User: The target is a cystatin domain-containing protein from Percomorphaceae.

Target sequence: MLPLLLLATLGLGPAASSHHGRPMPGSPYDISKNSAAVQQAVLGAAHSFNSQSNDAFLFKPSAVLRAQQQVVRGIRYIVDFQISRTVCPKRNRTSDLDRCHLQPPGRLAQTFRCHLELWLIPWKPGRETLELQCRSHQQGPVLIQNHV

Starting minibinder: MITLKNIDKDKIRNLLESAEYGTTPMGDPIKLIWVYDEETKEGFIIEAFFINKDGEPTEDLEEVGMIWVYKFNEDDELVAEKEFKSFKELLEA

The predicted pose of the binder on its target:
């Protein structure tokens, strides 16, 4: 977990909002983590993750951490979210992740932090470009050892 | 060039009124909508910055002072972009 990165992003918001400068068109901006577009995007990313995974179980989105939208030759979504192992075996061939409960705390529980960039044309169904990078939450920062 | 003469302007108003707010890095409220012209096969993305002429937030669409429109051709390529200084100006496009 990288709590210092969250502090750095928080520092940008208050200082920036005190200026009434002219907004920059086409910039990335924050959108609701609960919007239908964001939920659809992270679900699509989870299906992509599962298709490339060698795990015995399916993963599903477990938390959206930040969501942004940008006009760049279409709409670009930039989403930081968590994906977590479920109790559904991958070989069951079900794709309804909503029915798959998360693994309980214990040896089978695992969560990745993912960064998604998705580019789409909103009036044409189907996603044209998806980039997904996920990494384990196993390593705390070096600063955790400051207690020792 | 951007013309919206084939686009129902009441539809644009309804979309902007019902859309959810986003937040720019500067903290300003923003909405994004899109419309598609089935006759010309052209798409339009509309960014409306809900700030008034004084640079202060507003929820009144008639007070919005900055609206950007992005035009896409039938091959979904961005071919034009234009700033409108008010919603009234946009309605006249």
């Amino acid at each position: 977990m990288l709590p210092l990165l969250l502090l750095a992003t928080l520092g940008l918001g208050p200082a920036a909002s005190s200026h009434h400068g002219r907004p920059m068109p086409g910039s990335p901006y924050d959108i609701s983590k609960n919007s239908a577009a964001v939920q659809q995007a992270v679900l699509g990313a989870a299906h992509s993750f599962n298709s490339q995974s060698n795990d015995a179980f399916l993963f599903k989105p477990s938390a959206v951490l930040r969501a942004q939208q940008q006009v760049v030759r279409g709409i670009r979504y930039i989403v930081d979210f968590q994906i977590s192992r479920t109790v559904c075996p991958k070989r069951n061939r079900t794709s309804d992740l909503d029915r798959c409960h998360l693994q309980p705390p214990g040896r089978l529980a695992q969560t990745f932090r993912c960064h998604l960039e998705l580019w789409l044309i909103p009036w044409k169904p189907g996603r044209e470009t998806l980039e997904l990078q996920c990494r384990s939450h196993q390593q705390g920062p070096v600063l955790i050892q400051n207690h020792v | 060039m951007i013309t919206l003469k084939n686009i129902d302007k009441d539809k644009i108003r309804n979309l902007l009124e019902s859309a959810e707010y986003g937040t720019t890095p500067m903290g300003d409220p923003i909405k994004l909508i899109w419309v598609y012209d089935e006759e010309t096969k052209e798409g339009f993305i509309i960014e409306a910055f809900f700030i008034n002429k004084d640079g202060e937030p507003t929820e009144d669409l008639e007070e919005v002072g900055m609206i950007w429109v992005y035009k896409f051709n039938e091959d979904d390529e961005l071919v034009a972009e234009k700033e409108f200084k008010s919603f009234k100006e946009l309605l006249e496009a």

Model: Every structure and change in binding described here is computed, not measured.

User: How does changing the binder's glutamate 47 to methionine affect recognition of the target?

Model: Predicted recognition suffers. This strand position keeps the target's Val71 and gains Tyr29, but methionine cannot make glutamate's hydrogen bond to the Gly26 backbone. The binder also shifts, its Phe49 leaving the target's Pro23 and Pro25. Either loss may matter. The starting design remains the reference.

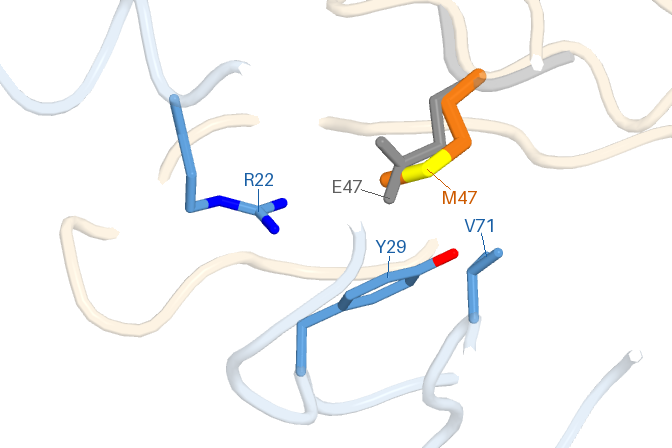
Glutamate 47 to methionine, with the old side chain gray, the new one orange and the target's Arg22, Tyr29 and Val71 blue. Dashes in these pictures mark polar contacts in a single prediction; the description keeps to bonds found in a majority of the models.

User: Would you expect glutamate 83 to arginine to destabilise the complex?

Model: Yes, severely, by the prediction. Glu83, on a strand, forms a salt bridge with the target's Arg22, and arginine probably turns attraction into repulsion. The variant cannot be placed reliably, so its contacts are unknown.

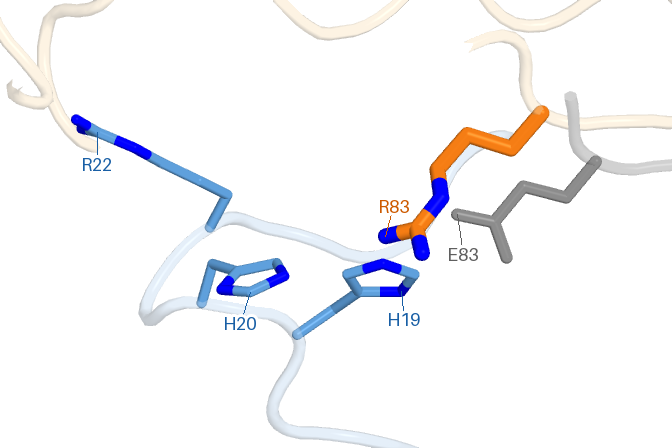
Glutamate 83 to arginine, with the target's His19, His20 and Arg22.

User: Could leucine 32 to methionine, with tyrosine 36 to lysine, give a tighter hold?

Model: No, the modelled hold is looser. Along this strand, position 32 trades the target's Tyr29 for Ile75 and keeps Gln69. Lys36 still meets the target's Trp123, but may cover it less well than an aromatic ring. Neither edit can be blamed alone.

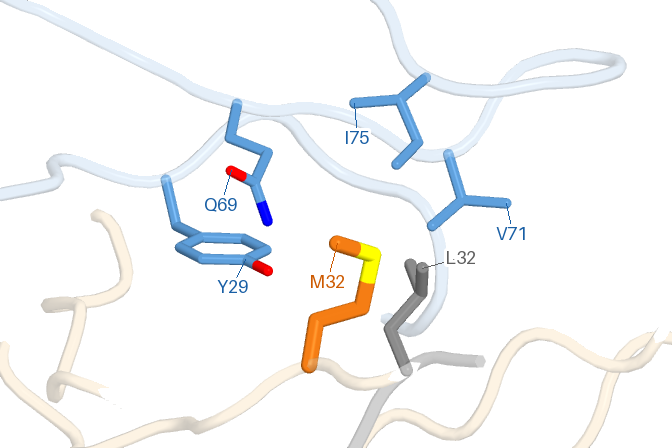
Leucine 32 to methionine, with the target's Tyr29, Gln69, Val71 and Ile75.

User: Is the interaction likely to be reinforced by isoleucine 30 to valine and phenylalanine 49 to leucine?

Model: Yes, it is predicted to be reinforced, and this becomes the reference. Val30 keeps the target's Tyr29, while position 49 moves from Pro23 and Pro25 to Arg22. The binder's Asp28 gains a salt bridge to that arginine, and its Leu32 exchanges the target's Tyr29 for Ile75. The two smaller strand residues may let the binder settle better, despite some lost contacts.

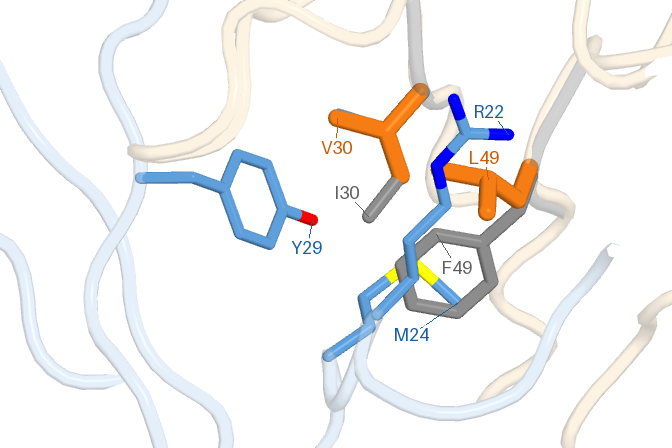
Phenylalanine 49 to leucine and isoleucine 30 to valine, with the target's Arg22, Met24 and Tyr29.

User: True or false: with threonine 23 to isoleucine and methionine 26 to asparagine, the binder holds less tightly than the reference.

Model: False; it is predicted to bind more tightly, and both edits are kept. Position 23 retains its backbone hydrogen bond to the target's Asp30, and isoleucine suits a strand. In the loop, Met26 only grazes the target's Gly21, whereas Asn26 rests against Pro23. Either edit could be responsible.

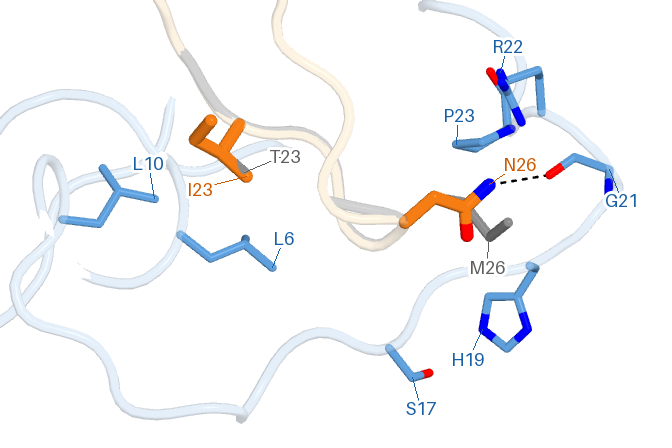
Methionine 26 to asparagine and threonine 23 to isoleucine, with nearby target residues including His19, Gly21 and Pro23.

User: Does leucine 78 to glutamine improve binding?

Model: Yes, in the prediction, and it joins the reference. This loop leucine hardly reaches the target's Arg73, while glutamine lies against it. A polar amide plausibly suits that charged neighbour better. The gain comes even though the binder's Asp28 loses its salt bridge to the target's Arg22.

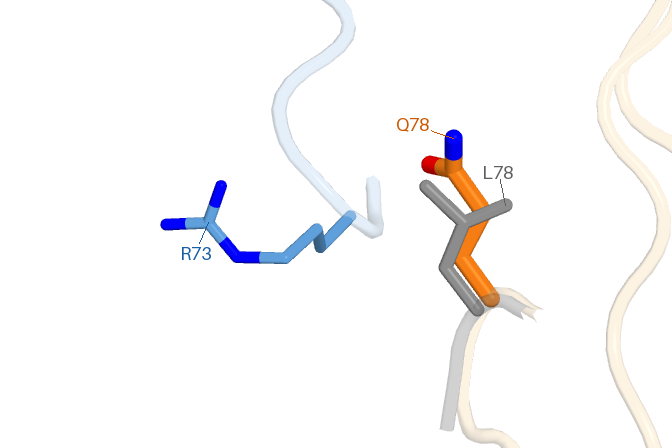
Leucine 78 to glutamine, with the target's Arg73.

User: What do glutamate 47 to aspartate and glutamine 78 to phenylalanine do to recognition?

Model: Predicted recognition suffers badly. The shorter Asp47 leaves the target's Val71 and hydrogen-bonds to Tyr29, while Phe78 gives up Arg73. The binder shifts, and its Phe72 loses the target's Ile121. Removing the helpful glutamine is a plausible cause, but aspartate may contribute.

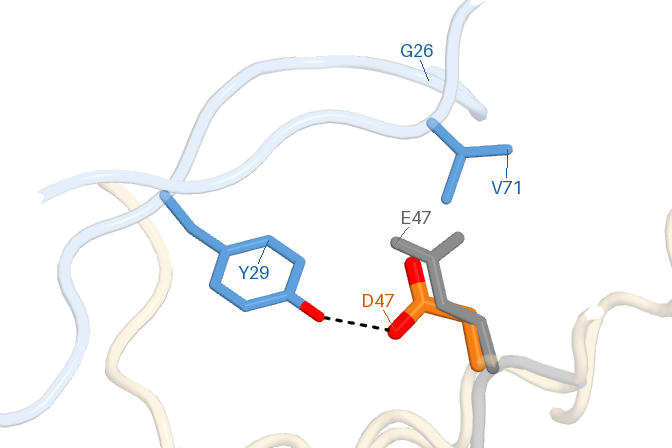
Glutamate 47 to aspartate, with the target's Gly26, Tyr29 and Val71.

User: Would isoleucine 51 to alanine destabilise the complex?

Model: No, computed stability stays about the same. Ile51 has already lost the target's Pro23 in the fourth round, and neither side chain makes a lasting contact from this loop. The reference stays.

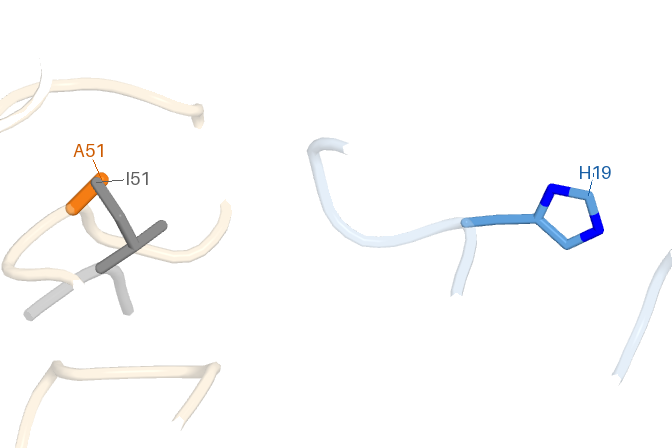
Isoleucine 51 to alanine, with the target's His19.

User: Could glycine 55 to aspartate tighten the hold?

Model: No, the predicted hold stays similar. This loop glycine only brushes the target's His19; aspartate leans on it and forms a salt bridge with Arg22. The added contacts bring no clear gain, perhaps because water competes for exposed charges.

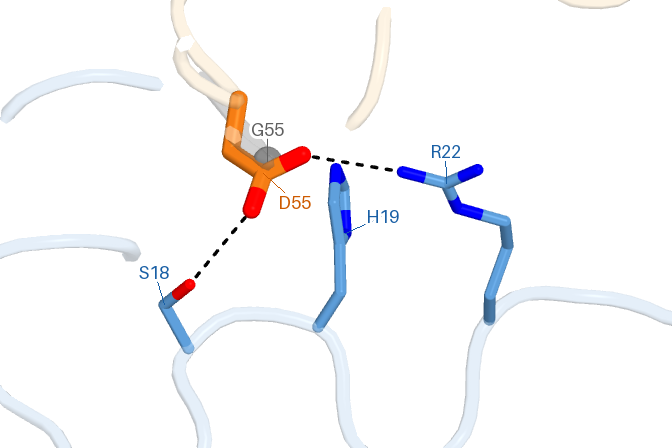
Glycine 55 to aspartate, with the target's Ser18, His19 and Arg22.

User: Is glutamate 59 to serine likely to reinforce the interaction?

Model: No, the prediction leaves it much as is. Glu59 sits in a loop without a regular target partner, and serine merely skims the target's Leu4.

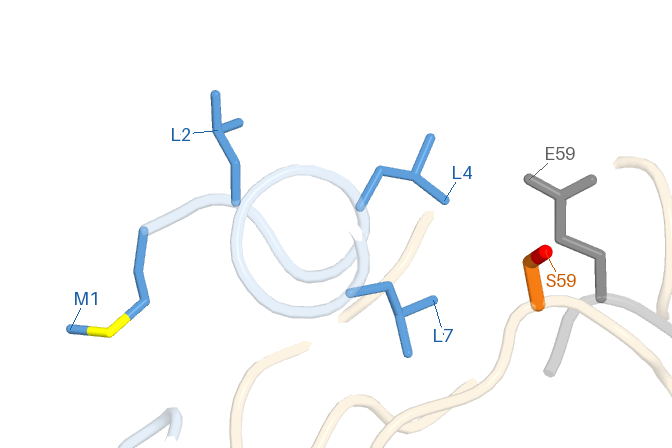
Glutamate 59 to serine, with the target's Met1, Leu2, Leu4 and Leu7.

User: True or false: asparagine 26 to serine plus tyrosine 70 to tryptophan weakens binding.

Model: False; predicted binding is roughly equal. Ser26 drops asparagine's now faint contacts with the target's Ser18, His19 and Pro23. The larger ring at strand position 70 keeps the target's Val71 and adds Pro25 and Gly26. However, the binder's Glu47 trades the target's Val71 for a Gly26 backbone hydrogen bond, and its Phe72 loses Ile121, so gains and losses may cancel.

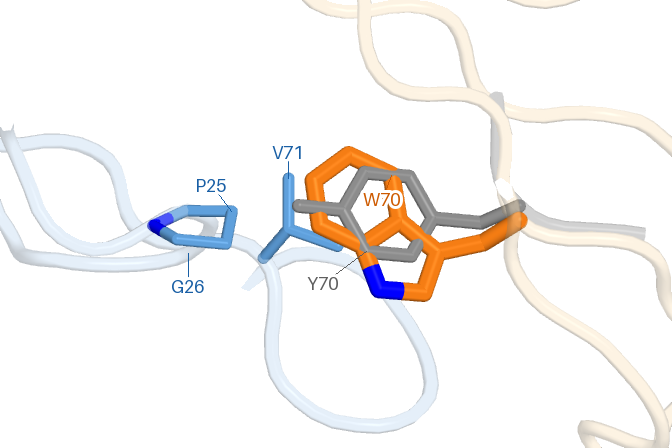
Tyrosine 70 to tryptophan, with the target's Pro25, Gly26 and Val71.

User: Does tyrosine 21 to tryptophan, with leucine 32 to threonine, improve binding?

Model: No, it is modelled as roughly neutral. Either ring at loop position 21 lightly meets the target's Ser32, and tryptophan also brushes Ile31. Thr32 gives up the target's Gln69 and Ile75 but hydrogen-bonds to Tyr29, which may compensate.

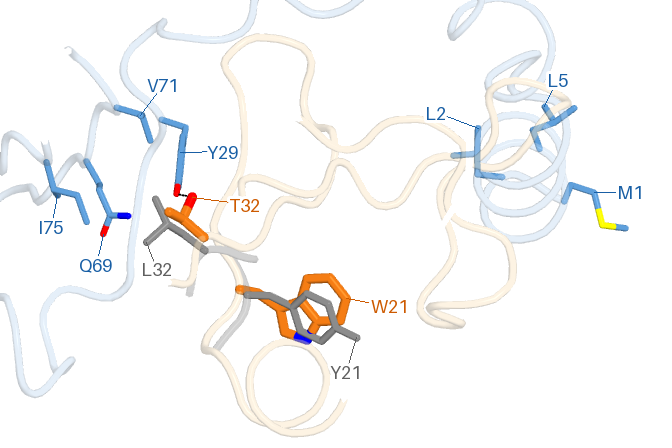
Leucine 32 to threonine and tyrosine 21 to tryptophan, with target residues including Tyr29, Gln69 and Ile75.

User: How is recognition affected by leucine 49 to glutamate and glutamate 59 to lysine?

Model: Predicted recognition looks essentially the same. Leu49, which by now rests on the target's Pro23, gives way to a glutamate lying against Arg22 without a salt bridge. Position 59 stays out of contact. The binder's Gln78 gains a backbone hydrogen bond with the target's Arg73, to no evident benefit.

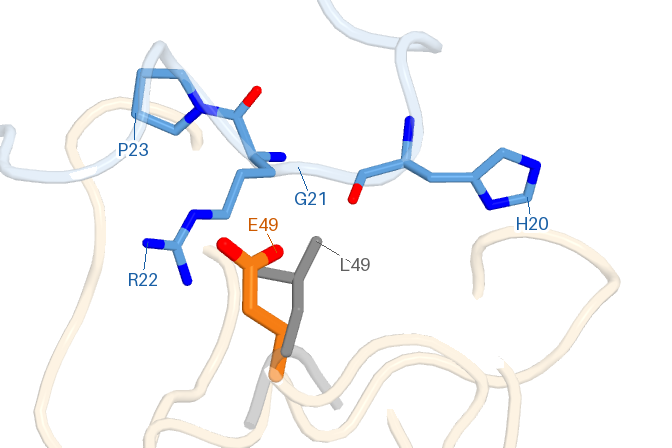
Leucine 49 to glutamate, with the target's His20, Gly21, Arg22 and Pro23.

User: Would you expect glycine 43 to phenylalanine to destabilise the complex?

Model: Yes, the predicted loss is large. This strand glycine lies just within reach of the target's Trp123. Phenylalanine presses against that ring, but the binder shifts, its Glu47 losing the target's Val71 and its Phe72 losing Ile121. Glycine probably leaves room that the tryptophan or the binder's own fold needs.

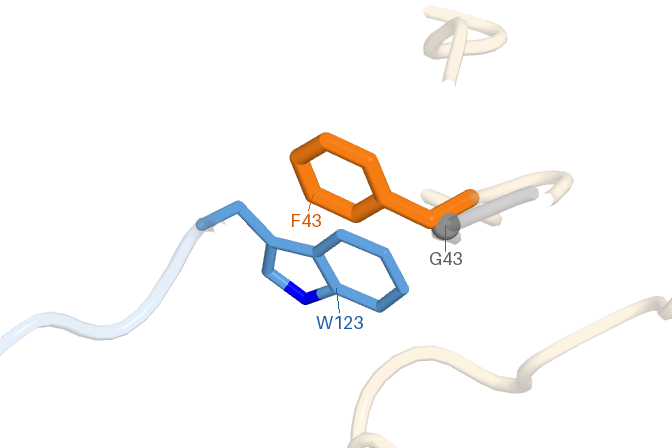
Glycine 43 to phenylalanine, with the target's Trp123.

User: Could glutamate 47 to alanine and glutamate 59 to histidine give a tighter hold?

Model: No, the computed hold is similar. Ala47 leaves the target's Val71 and just reaches Pro25, while the binder's Leu32 picks up Val71, possibly covering the loss. His59 finds no lasting partner. Glutamate 47 thus seems dispensable here, although methionine fares worse in the starting design.

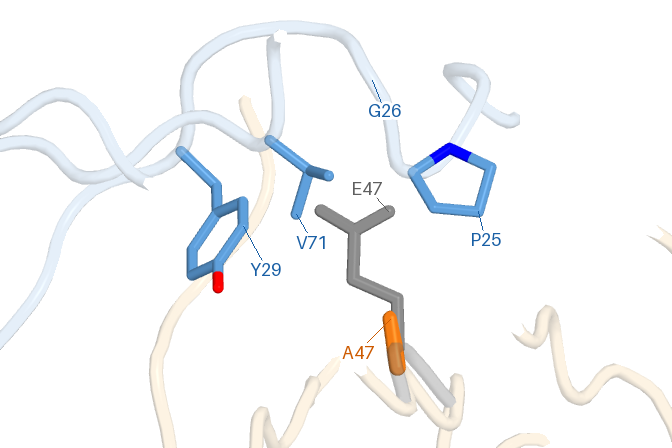
Glutamate 47 to alanine, with the target's Pro25, Gly26, Tyr29 and Val71.

User: Is the interaction likely to be reinforced by tyrosine 21 to tryptophan alone?

Model: No, it is predicted to stay much as is. Tryptophan again only skims the target's Ile31 and Ser32, and the binder's Leu32 and Glu47 lose the target's Ile75 and Val71 respectively. This suggests that Thr32 is also roughly neutral in the earlier pairing.

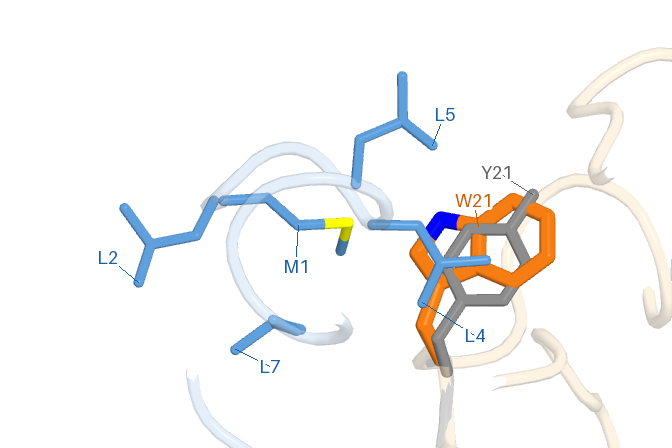
Tyrosine 21 to tryptophan, with the target's Met1, Leu2, Leu4, Leu5 and Leu7.

User: True or false: the asparagine 26 to aspartate variant binds less tightly than the reference.

Model: False; predicted binding is about equal. Aspartate loses the light contacts with the target's Ser18, His19 and Pro23, which appear to contribute little.

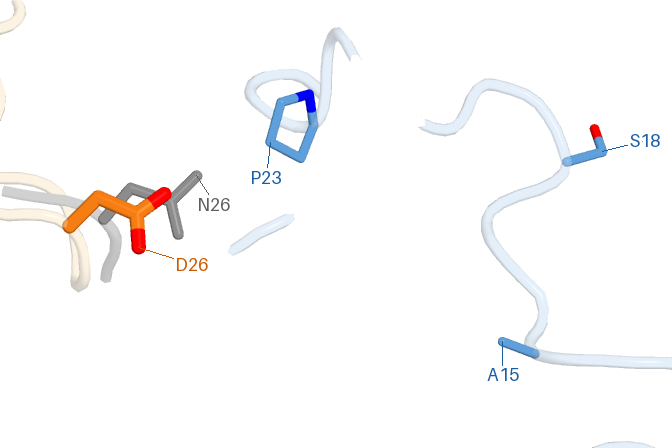
Asparagine 26 to aspartate, with the target's Ala15, Ser18 and Pro23.

User: Which design is best overall, and what does this target want?

Model: The reference from the sixth round, carrying Ile23, Asn26, Val30, Leu49 and Gln78. It is predicted to bind far better than the start, with a confidently modelled interface.

Final sequence: MITLKNIDKDKIRNLLESAEYGITPNGDPVKLIWVYDEETKEGFIIEALFINKDGEPTEDLEEVGMIWVYKFNEDDEQVAEKEFKSFKELLEA

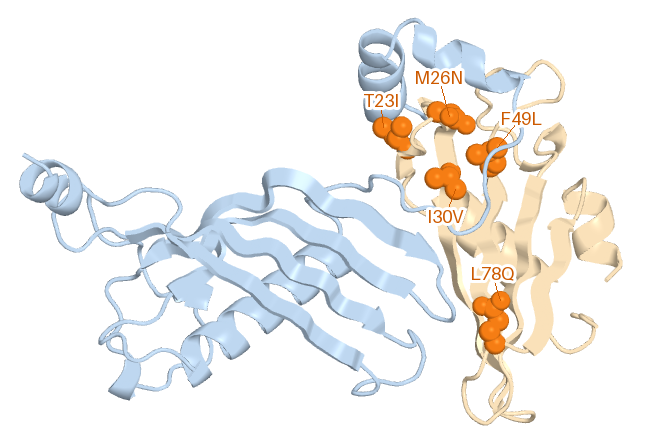
The final complex, with the target pale blue, the binder pale orange and the changed side chains as orange spheres.

The predictions favor a largely hydrophobic sheet with polar partners for the target's charges. The binder's Trp34, Tyr36, Ile45 and Phe72 surround the target's Trp123; its Ile45, Glu47 and Tyr70 meet Val71; and its Val30, Leu49 and Trp68 cover Tyr29, Pro23 and Pro25 respectively. The backbone at binder position 23 bonds to the target's Asp30, while the binder's Asp76 hydrogen-bonds to Trp123 and forms salt bridges with Lys124 and Arg127. Several of these positions are never varied, so their roles rest on the structure alone.

The clearest predicted preferences are an acid at 83 facing the target's Arg22, glutamine at 78 beside Arg73, and glycine at 43 next to Trp123. Binder positions 21, 26, 51, 55 and 59 tolerate the changes tried. The predictions argue against a positive charge at 83, bulk at 43, methionine at 47, and the pairings of Met32 with Lys36 and Asp47 with Phe78.